# Designing a minibinder for a GYD domain-containing protein

The target was a GYD domain-containing protein from Nitrososphaerota.

Target sequence: MALFGIFGSHTVEMCPLNNKTSAMTMVQMAEKTADAENNHSNYGINKIIGRYHSALEHKFIWVVDAESAHQLEKFLIDIGSAKFNSSKIVPLINFEEIVRKGAAELQK

Starting minibinder sequence: SEEEEFYASVRRFVSEELIEELLASPEGTVDTRNFPVGEDVFLVVSAVHEEGEPTFFVMLIDAETDEAYYEEFSVEELRELVA

Computed backbone of the complex, before any changes:
Amino acid sequence: MALFGIFGSHTVEMCPLNNKTSAMTMVQMAEKTADAENNHSNYGINKIIGRYHSALEHKFIWVVDAESAHQLEKFLIDIGSAKFNSSKIVPLINFEEIVRKGAAELQK
Amino acid sequence: SEEEEFYASVRRFVSEELIEELLASPEGTVDTRNFPVGEDVFLVVSAVHEEGEPTFFVMLIDAETDEAYYEEFSVEELRELVA
Repeated sequence: MALFGIFGSHTVEMCPLNNKTSAMTMVQMAEKTADAENNHSNYGINKIIGRYHSALEHKFIWVVDAESAHQLEKFLIDIGSAKFNSSKIVPLINFEEIVRKGAAELQK
Repeated sequence: SEEEEFYASVRRFVSEELIEELLASPEGTVDTRNFPVGEDVFLVVSAVHEEGEPTFFVMLIDAETDEAYYEEFSVEELRELVA
């Protein structure tokens, strides 16, 4: 298990506020995401910590505790996110952990 | 055919510039791009950065039928396809 950030975006034309197909997909996405958390899915998701969207910037950030970025990519495809978004899935560590690692490196 | 549309879509949207952009991500990431091919048809290009050189997973998705055609490529295979 590790922490991942999913950083996504879409064009103005594909934005759910401007595109009916994208809007319908986004509604279905909410249902499919809940199913993935509750049913011990094949995506290796332990917990979706937060899902945040900026309509003005046409961007989103999801923070997920999961097994791998590749399994999360399959998840994004299956819930429909990839139909209207581009995304980057990146391993994260919390701030306190990165500070501890930095401090240890300075002492070497 | 679905295969012909797949390769035509790859050549239309995937360039050496895009490949270089996707290769820039560090190990442990996945970088995924979405391209509208038609009203309900999308090309999804993913660079999966595991140990070693990334693998490209490319999928042509018909959102109306949920049918998909996909192939995986090495960096060199994808470059040759779009050259």

All structures and outcomes described here were predicted by computation, not measured in experiments.

## 1. Phe42Tyr and Ile61Asn

The binder mutations Phe42Tyr and Ile61Asn appeared inconsequential for predicted binding, so the starting design remained the current lead. In strand 2, Phe42 had rested against target Met14, whereas Tyr42 lay against Ala82 and Lys83. In strand 3, Ile61 had grazed target Ile77 and Lys83, and Asn61 grazed only Ile77. Binder Thr32 gained hydrogen bonds to target Ser87, so gains and losses may have balanced.

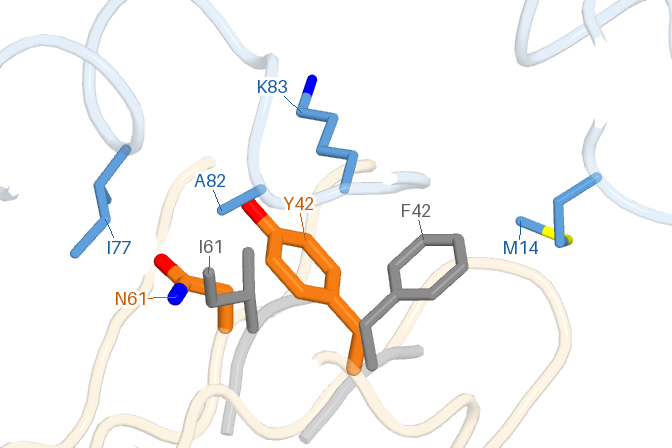
Phe42Tyr and Ile61Asn with target Met14, Ile77, Ala82 and Lys83, showing old side chains in gray, new ones in orange and target residues in blue. Only one of the repeated predictions is pictured each time, with dashes for its possible hydrogen bonds; only those that persist from model to model count as bonds in the text.

## 2. Asp31Leu and Phe57Asn

The Asp31Leu/Phe57Asn mutant was predicted to bind less tightly than the current lead. Asp31, in strand 1, had only brushed target Ser87 and Lys88, while Phe57, in strand 3, had packed against His70. The mutant could not be placed reliably on the target. Replacing a broad aromatic ring with a small amide may have removed useful packing, but neither mutation was tested separately.

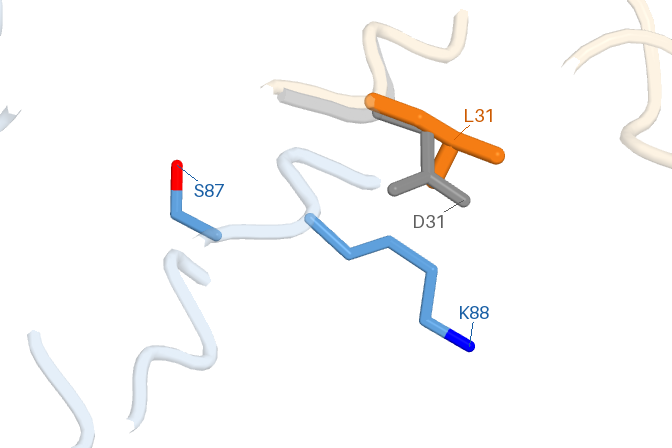
Asp31Leu beside target Ser87 and Lys88.

## 3. Asp31Glu, Phe42Met and Asp66Trp

The model estimated that Asp31Glu, Phe42Met and Asp66Trp together greatly diminished binding. No dependable complex emerged. Asp31 had been peripheral and Phe42 had contacted target Met14, but Asp66, in strand 4, had formed a salt bridge with target Lys83. Tryptophan is bulky and uncharged, so loss of that pairing was a plausible contributor.

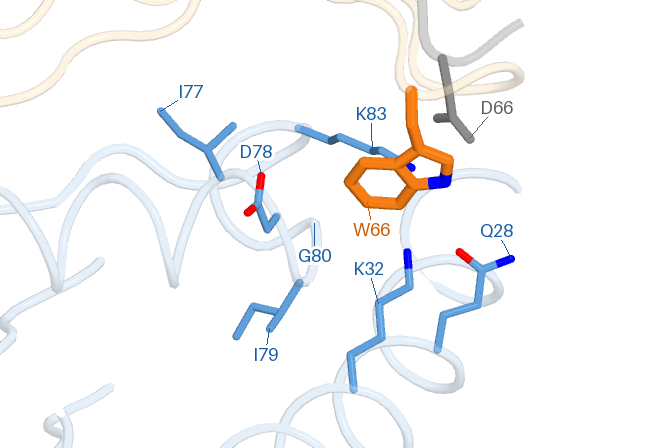
Asp66Trp with nearby target residues, including Ile77, Asp78 and Lys83.

## 4. Ser46Phe and Phe57Gln

Ser46Phe with Phe57Gln was expected to weaken binding. Ser46, in strand 2, had fitted against target Glu73 and hydrogen-bonded to it. Phenylalanine cannot form that side-chain bond and needs much more room, while glutamine at 57 removed the ring that had met target His70. Either could have mattered, and the mutant's position on the target was uncertain.

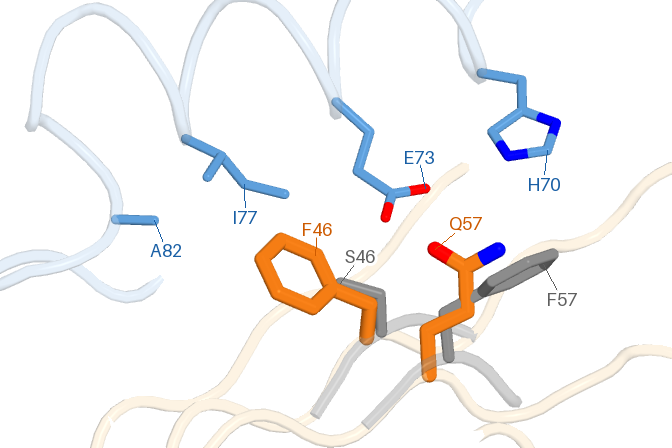
Ser46Phe and Phe57Gln with target His70, Glu73, Ile77 and Ala82.

## 5. Ser25Ala and Ile61Val

For this binder, Ser25Ala with Ile61Val hindered predicted binding. Alanine lacks the hydroxyl with which loop residue Ser25 could bond to target Lys88, and valine shortened a side chain that had only just reached Ile77 and Lys83. No reliable binding arrangement was found, and the old contacts did not establish why such modest changes were costly.

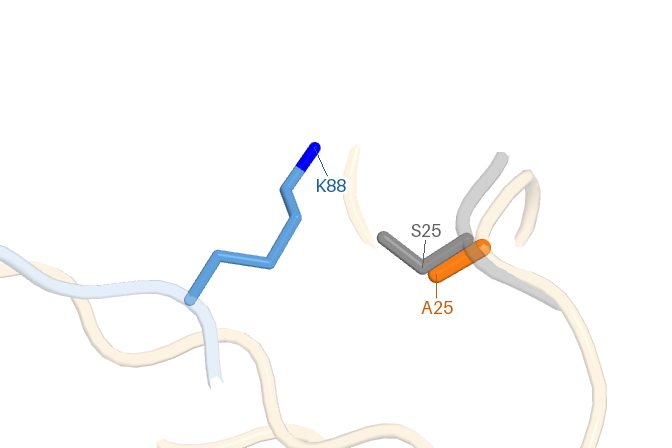
Ser25Ala beside target Lys88.

## 6. Ser25Asn and Asn34Asp

Ser25Asn with Asn34Asp appeared detrimental to predicted binding. Ser25 had bonded to target Lys88. Asn34, in strand 1, had hydrogen-bonded to the backbone of target Ala82 and Lys83, packed against Phe84 and used its own backbone to bond to Ser86. Aspartate has a similar shape but cannot donate side-chain hydrogen bonds to carbonyl oxygens. That mismatch was only an inference, because the new complex was poorly defined.

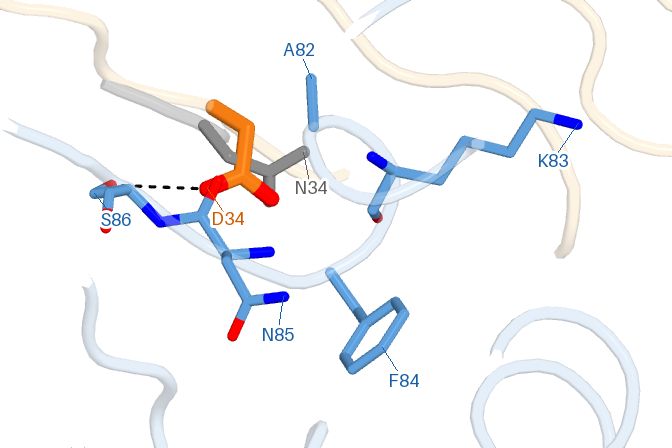
Asn34Asp with the target segment from Ala82 to Ser86.

## 7. Asp31Glu and Phe42Trp

The Asp31Glu/Phe42Trp mutant was predicted to hold the target less tightly than the current lead. Both mutations enlarged side chains, one at the fringe near target Ser87 and Lys88, the other against Met14. Tryptophan may have been too large where tyrosine had been tolerated. However, no trustworthy placement emerged, and Asp31Glu had now appeared in two weaker mutants.

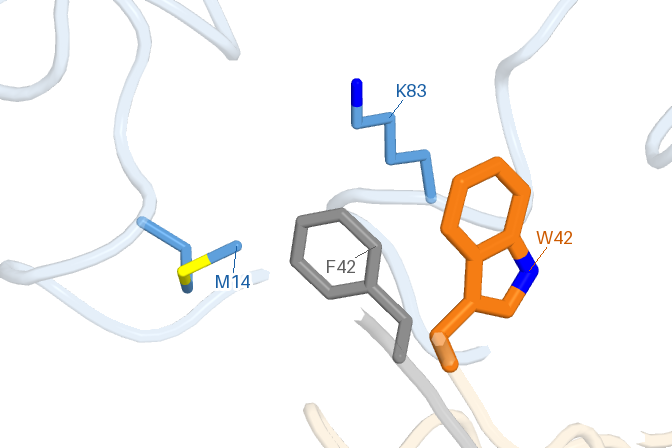
Phe42Trp with target Met14 and Lys83.

## 8. Gly28Leu, Glu50Leu and Ala63Gly

The model estimated that Gly28Leu, Glu50Leu and Ala63Gly sharply reduced binding. Gly28, in strand 1, had lain just within reach of target Phe4, Ala69, Ile89 and Pro91, possibly leaving little room for leucine. In the binder's loops, Glu50 had grazed target His70 and Ala63 had packed against Lys83. The mutations thus also removed a charge and a contacting methyl group. Without a credible complex, their effects could not be separated.

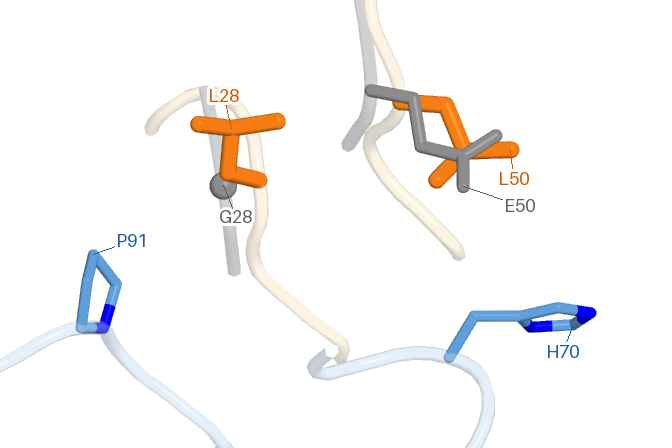
Gly28Leu and Glu50Leu with target His70 and Pro91.

## 9. Asn34Asp and Asp40Lys

Asn34Asp with Asp40Lys was expected to weaken binding, and again the binder's placement was unresolved. Asp40Lys reversed the charge of a loop residue that had made only glancing contact with target Thr21. This second setback involving Asp34 supported, without proving, the idea that the target backbone around Ala82 favored a hydrogen-bond donor.

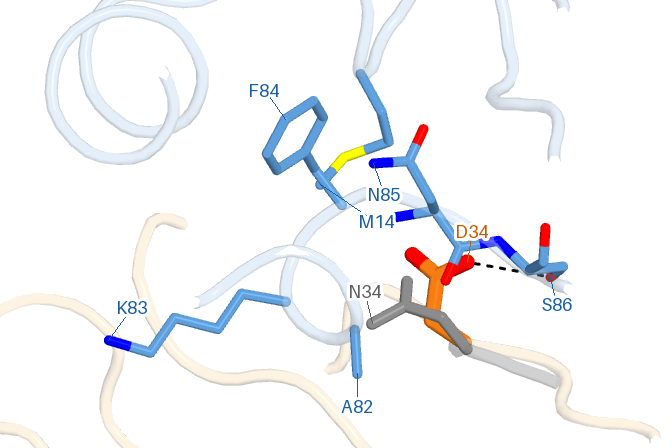
Asn34Asp with target Met14 and residues Ala82 to Ser86.

## 10. Asp40Leu and Val48Ile

For this binder, Asp40Leu with Val48Ile helped predicted binding, and the mutant became the current lead. Leu40 packed against target Thr21, which aspartate had hardly reached. In strand 2, Ile48 kept valine's contact with target His70 while adding one carbon. The added nonpolar surface probably suited these sites, although neither mutation could be credited alone.

Other contacts shifted as well. Binder Glu50 gained a hydrogen bond to His70, Phe57 moved from His70 to target Ile77, and Ala63 lost its packing against Lys83.

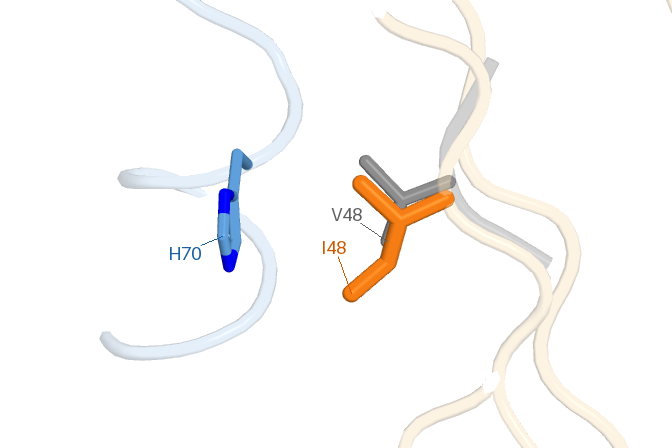
Val48Ile beside target His70.

## 11. Asn34Thr, Phe57His and Ala63Val

Asn34Thr, Phe57His and Ala63Val together appeared detrimental to predicted binding. Thr34 bonded to the backbone of target Ala82 and Asn85 and kept the bond to Ser86, but gave up asparagine's contacts with Lys83 and Phe84. His57 met target His70 instead of Ile77, while Val63 packed against Thr21 and Lys83, which alanine had only brushed. Binder Thr29 moved from target Val90 to Lys88, and Ile48 gained contact with Glu73. These mixed changes identified no single cause.

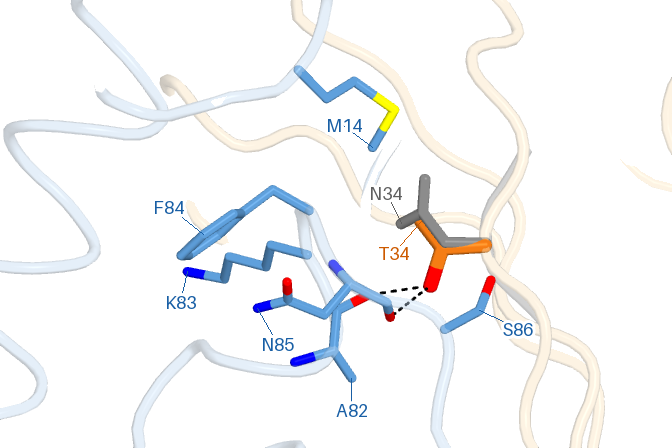
Asn34Thr with target Met14 and residues Ala82 to Ser86.

## 12. Gly28Arg and Val30Trp

The Gly28Arg/Val30Trp mutant was predicted to bind far less tightly than the current lead. Val30 had nestled against target Ala69, Glu73 and Ile89, and its backbone had hydrogen-bonded to that of Ile89, joining binder strand 1 to a target strand. Two large side chains, at 30 and nearby 28, may have held the strands apart. No reliable complex was available to confirm this.

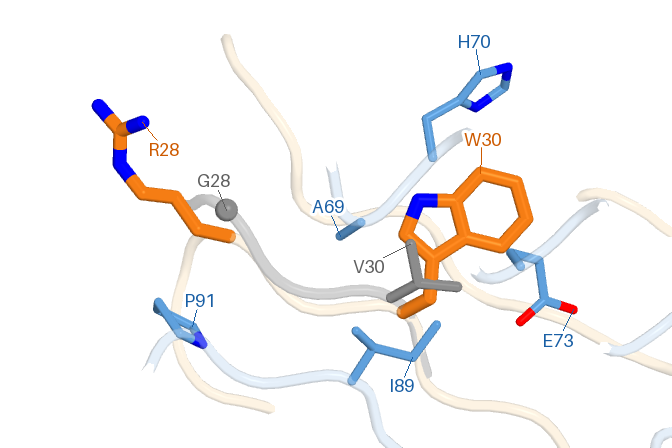
Val30Trp and Gly28Arg with target Ala69, His70, Glu73, Ile89 and Pro91.

## 13. Phe42Val and Ala63Val

The model estimated that Phe42Val with Ala63Val boosted binding, and both were carried into the new lead. Val42 packed against target Lys83 rather than Met14. Val63 turned alanine's marginal contacts with Thr21 and Lys83 into close packing, although binder Ile61 lost packing against Lys83.

Lysine has a hydrocarbon stem beneath its charged tip, and the two compact valines plausibly suited that surface. Ala63Val had also been part of weaker mutant 11, so its value could not be judged apart from the accompanying mutations.

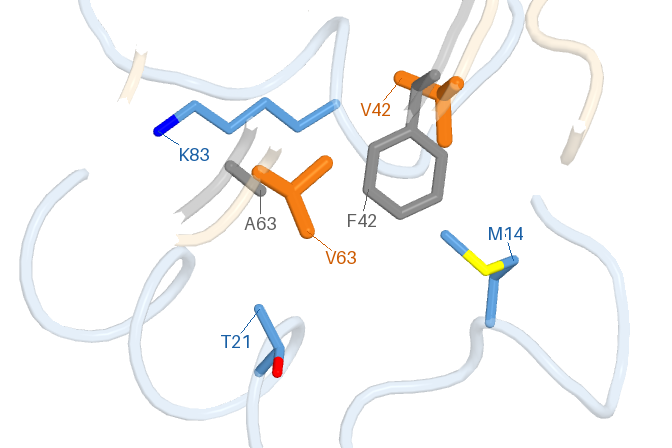
Phe42Val and Ala63Val with target Met14, Thr21 and Lys83.

## 14. Val30Leu and Leu40Asp

Val30Leu with Leu40Asp was expected to weaken binding severely, and the mutant had no well-defined position on the target. Leu40Asp restored the original charge at a site that, in the current lead, only skimmed target Thr21. Val30Leu lengthened a side chain already set against Ala69, Glu73 and Ile89. Crowding at 30 was the likelier explanation, consistent with the tryptophan mutant, but the reversion may also have contributed.

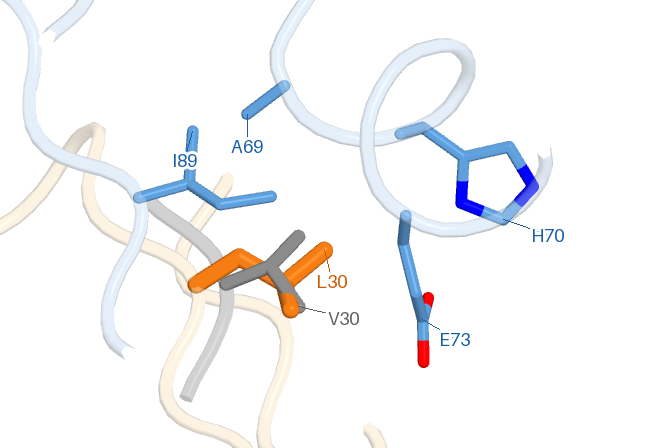
Val30Leu with target Ala69, His70, Glu73 and Ile89.

## 15. Val30Ala and Val63Leu

For this binder, Val30Ala with Val63Leu was about neutral for predicted binding, and the current lead was kept. Ala30 preserved all of valine's partners and the backbone bond to target Ile89, while Leu63 still met Thr21 and Lys83. Binder Ile48 gained packing against target Glu73, but Val42 lost it with Lys83 and Phe57 with Ile77. Position 30 therefore seemed to accept a smaller side chain much more readily than a larger one.

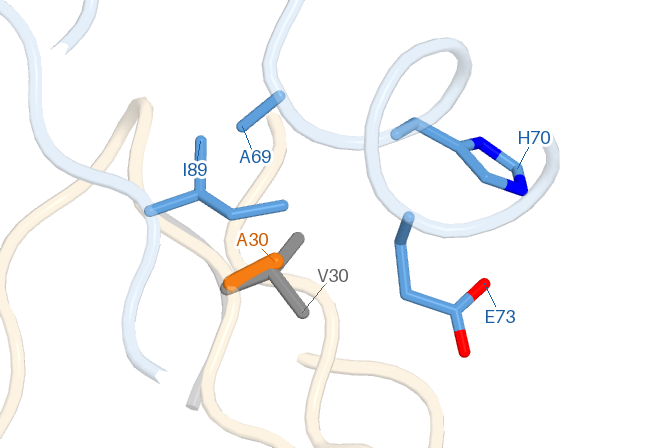
Val30Ala with target Ala69, His70, Glu73 and Ile89.

## 16. Ser25Gly, Asn34Thr and Asp62Asn

Ser25Gly, Asn34Thr and Asp62Asn together appeared beneficial to predicted binding, and all three entered the new lead. Gly25 gave up serine's hydrogen bond to target Lys88, showing that bond to be dispensable here. Thr34 again bonded to the backbone of target Ala82 and Asn85 and retained the bond to Ser86. Position 62, in strand 3, had no lasting target contact before or after.

Threonine can donate a hydrogen bond and favors strands, while glycine may have eased the loop. Still, Thr34 had also occurred in mutant 11, and the contacts alone did not explain the gain.

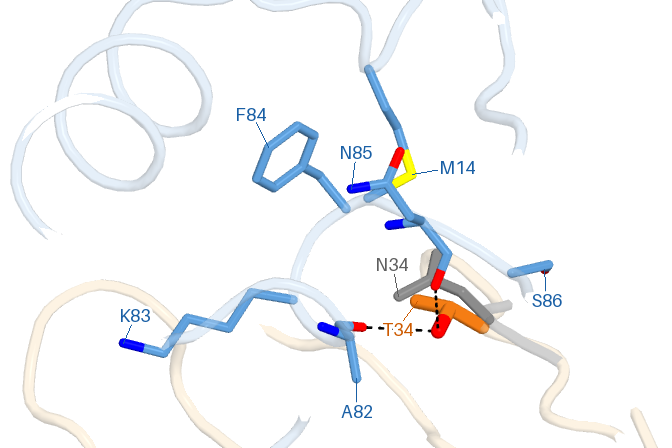
Asn34Thr with target Met14 and residues Ala82 to Ser86.

## 17. Phe57His and Glu72Asp

The Phe57His/Glu72Asp mutant was predicted to bind about as tightly as the current lead and was not adopted. His57 again packed against target His70 in place of Ile77, while position 72, in strand 4, made no consistent contact as either acid. A flat ring at 57 could apparently use either target neighbor, which may explain why histidine was tolerated here whereas both amide-containing mutants had fared worse.

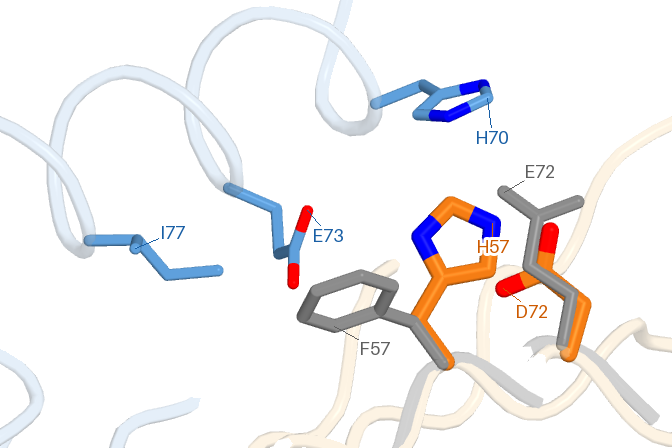
Phe57His and Glu72Asp with target His70, Glu73 and Ile77.

## 18. Pro36Arg and Glu51Asp

The model estimated that Pro36Arg with Glu51Asp left binding essentially unchanged, so the current lead stood. Pro36, in strand 1, had packed against target Met14. Arg36 kept that contact and added packing and a salt bridge with Glu13, while loop position 51 remained out of steady contact. The new charge pair may have been offset by the cost of ordering and desolvating a long side chain.

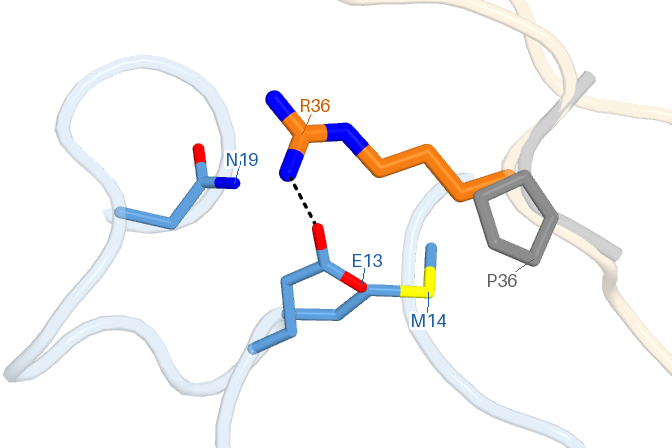
Pro36Arg with target Glu13, Met14 and Asn19.

## 19. Arg33Leu and Pro36Trp

Arg33Leu with Pro36Trp was expected to weaken binding, and neither was retained. In strand 1, Leu33 only grazed target Ser86, as arginine had, and Trp36 packed against Met14, as proline had. The larger ring found no new partner, but the contacts gave no clear reason for the decline.

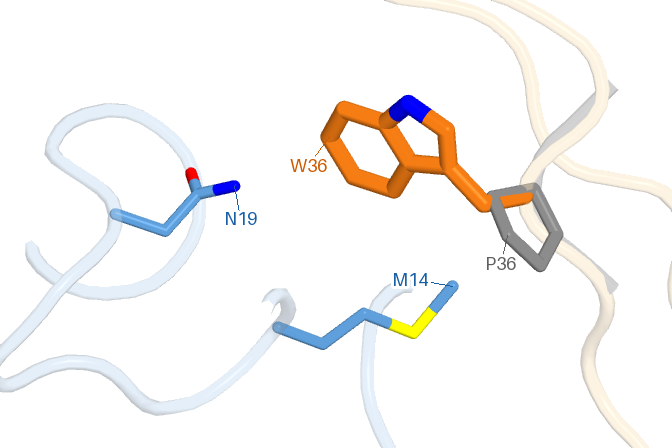
Pro36Trp with target Met14 and Asn19.

## The final design

The best design was mutant 16, which carried Ser25Gly, Asn34Thr, Asp40Leu, Phe42Val, Val48Ile, Asp62Asn and Ala63Val. It was predicted to bind far better than the starting design, with a confidently modelled interface.

Final sequence: SEEEEFYASVRRFVSEELIEELLAGPEGTVDTRTFPVGELVVLVVSAIHEEGEPTFFVMLINVETDEAYYEEFSVEELRELVA

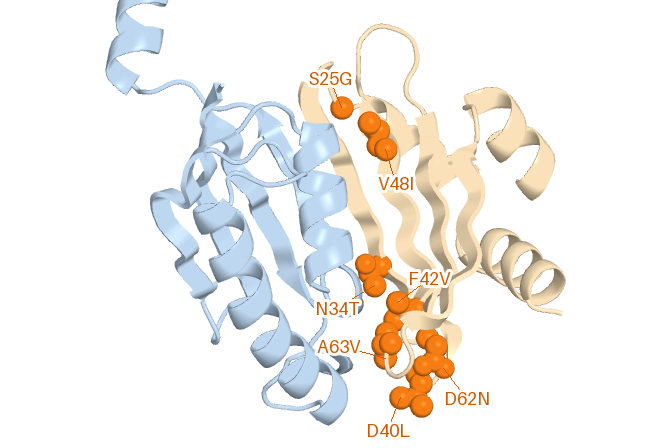
The final complex, with the target in pale blue, the binder in pale orange and side chains that differ from the start as orange spheres.

## What the predictions favored

The predictions favored a binder strand paired with the target's Ser86 to Ile89 segment through the backbones of binder residues 30, 32 and 34, with Thr29 resting on target Val90. Position 30 suited a small side chain, valine or alanine. Position 34 suited a neutral hydrogen-bond donor, threonine or asparagine, facing the target backbone near Ala82.

Against the target's helices, the favored side chains were mostly nonpolar: Ile48 on His70, Phe57 and Met59 on Ile77, Val44 on Ala82, Pro36 on Met14, Val42 on Lys83, and Val63 on both Lys83 and Thr21. Histidine was also tolerated at 57. Three polar pairs completed the interface, joining binder Ser46 to target Glu73, Glu50 to His70 and Asp66 to Lys83.

The predictions disfavored mutants with bulky residues at binder position 28 or 30, aspartate at 34, tryptophan at 36 or 42, amides at 57, or large hydrophobic replacements for Ser46 and Asp66. Because every mutant combined several mutations, these preferences remained inferences. Overall, they pointed to preserving the strand pairing and its polar partners while adding modest nonpolar packing around them.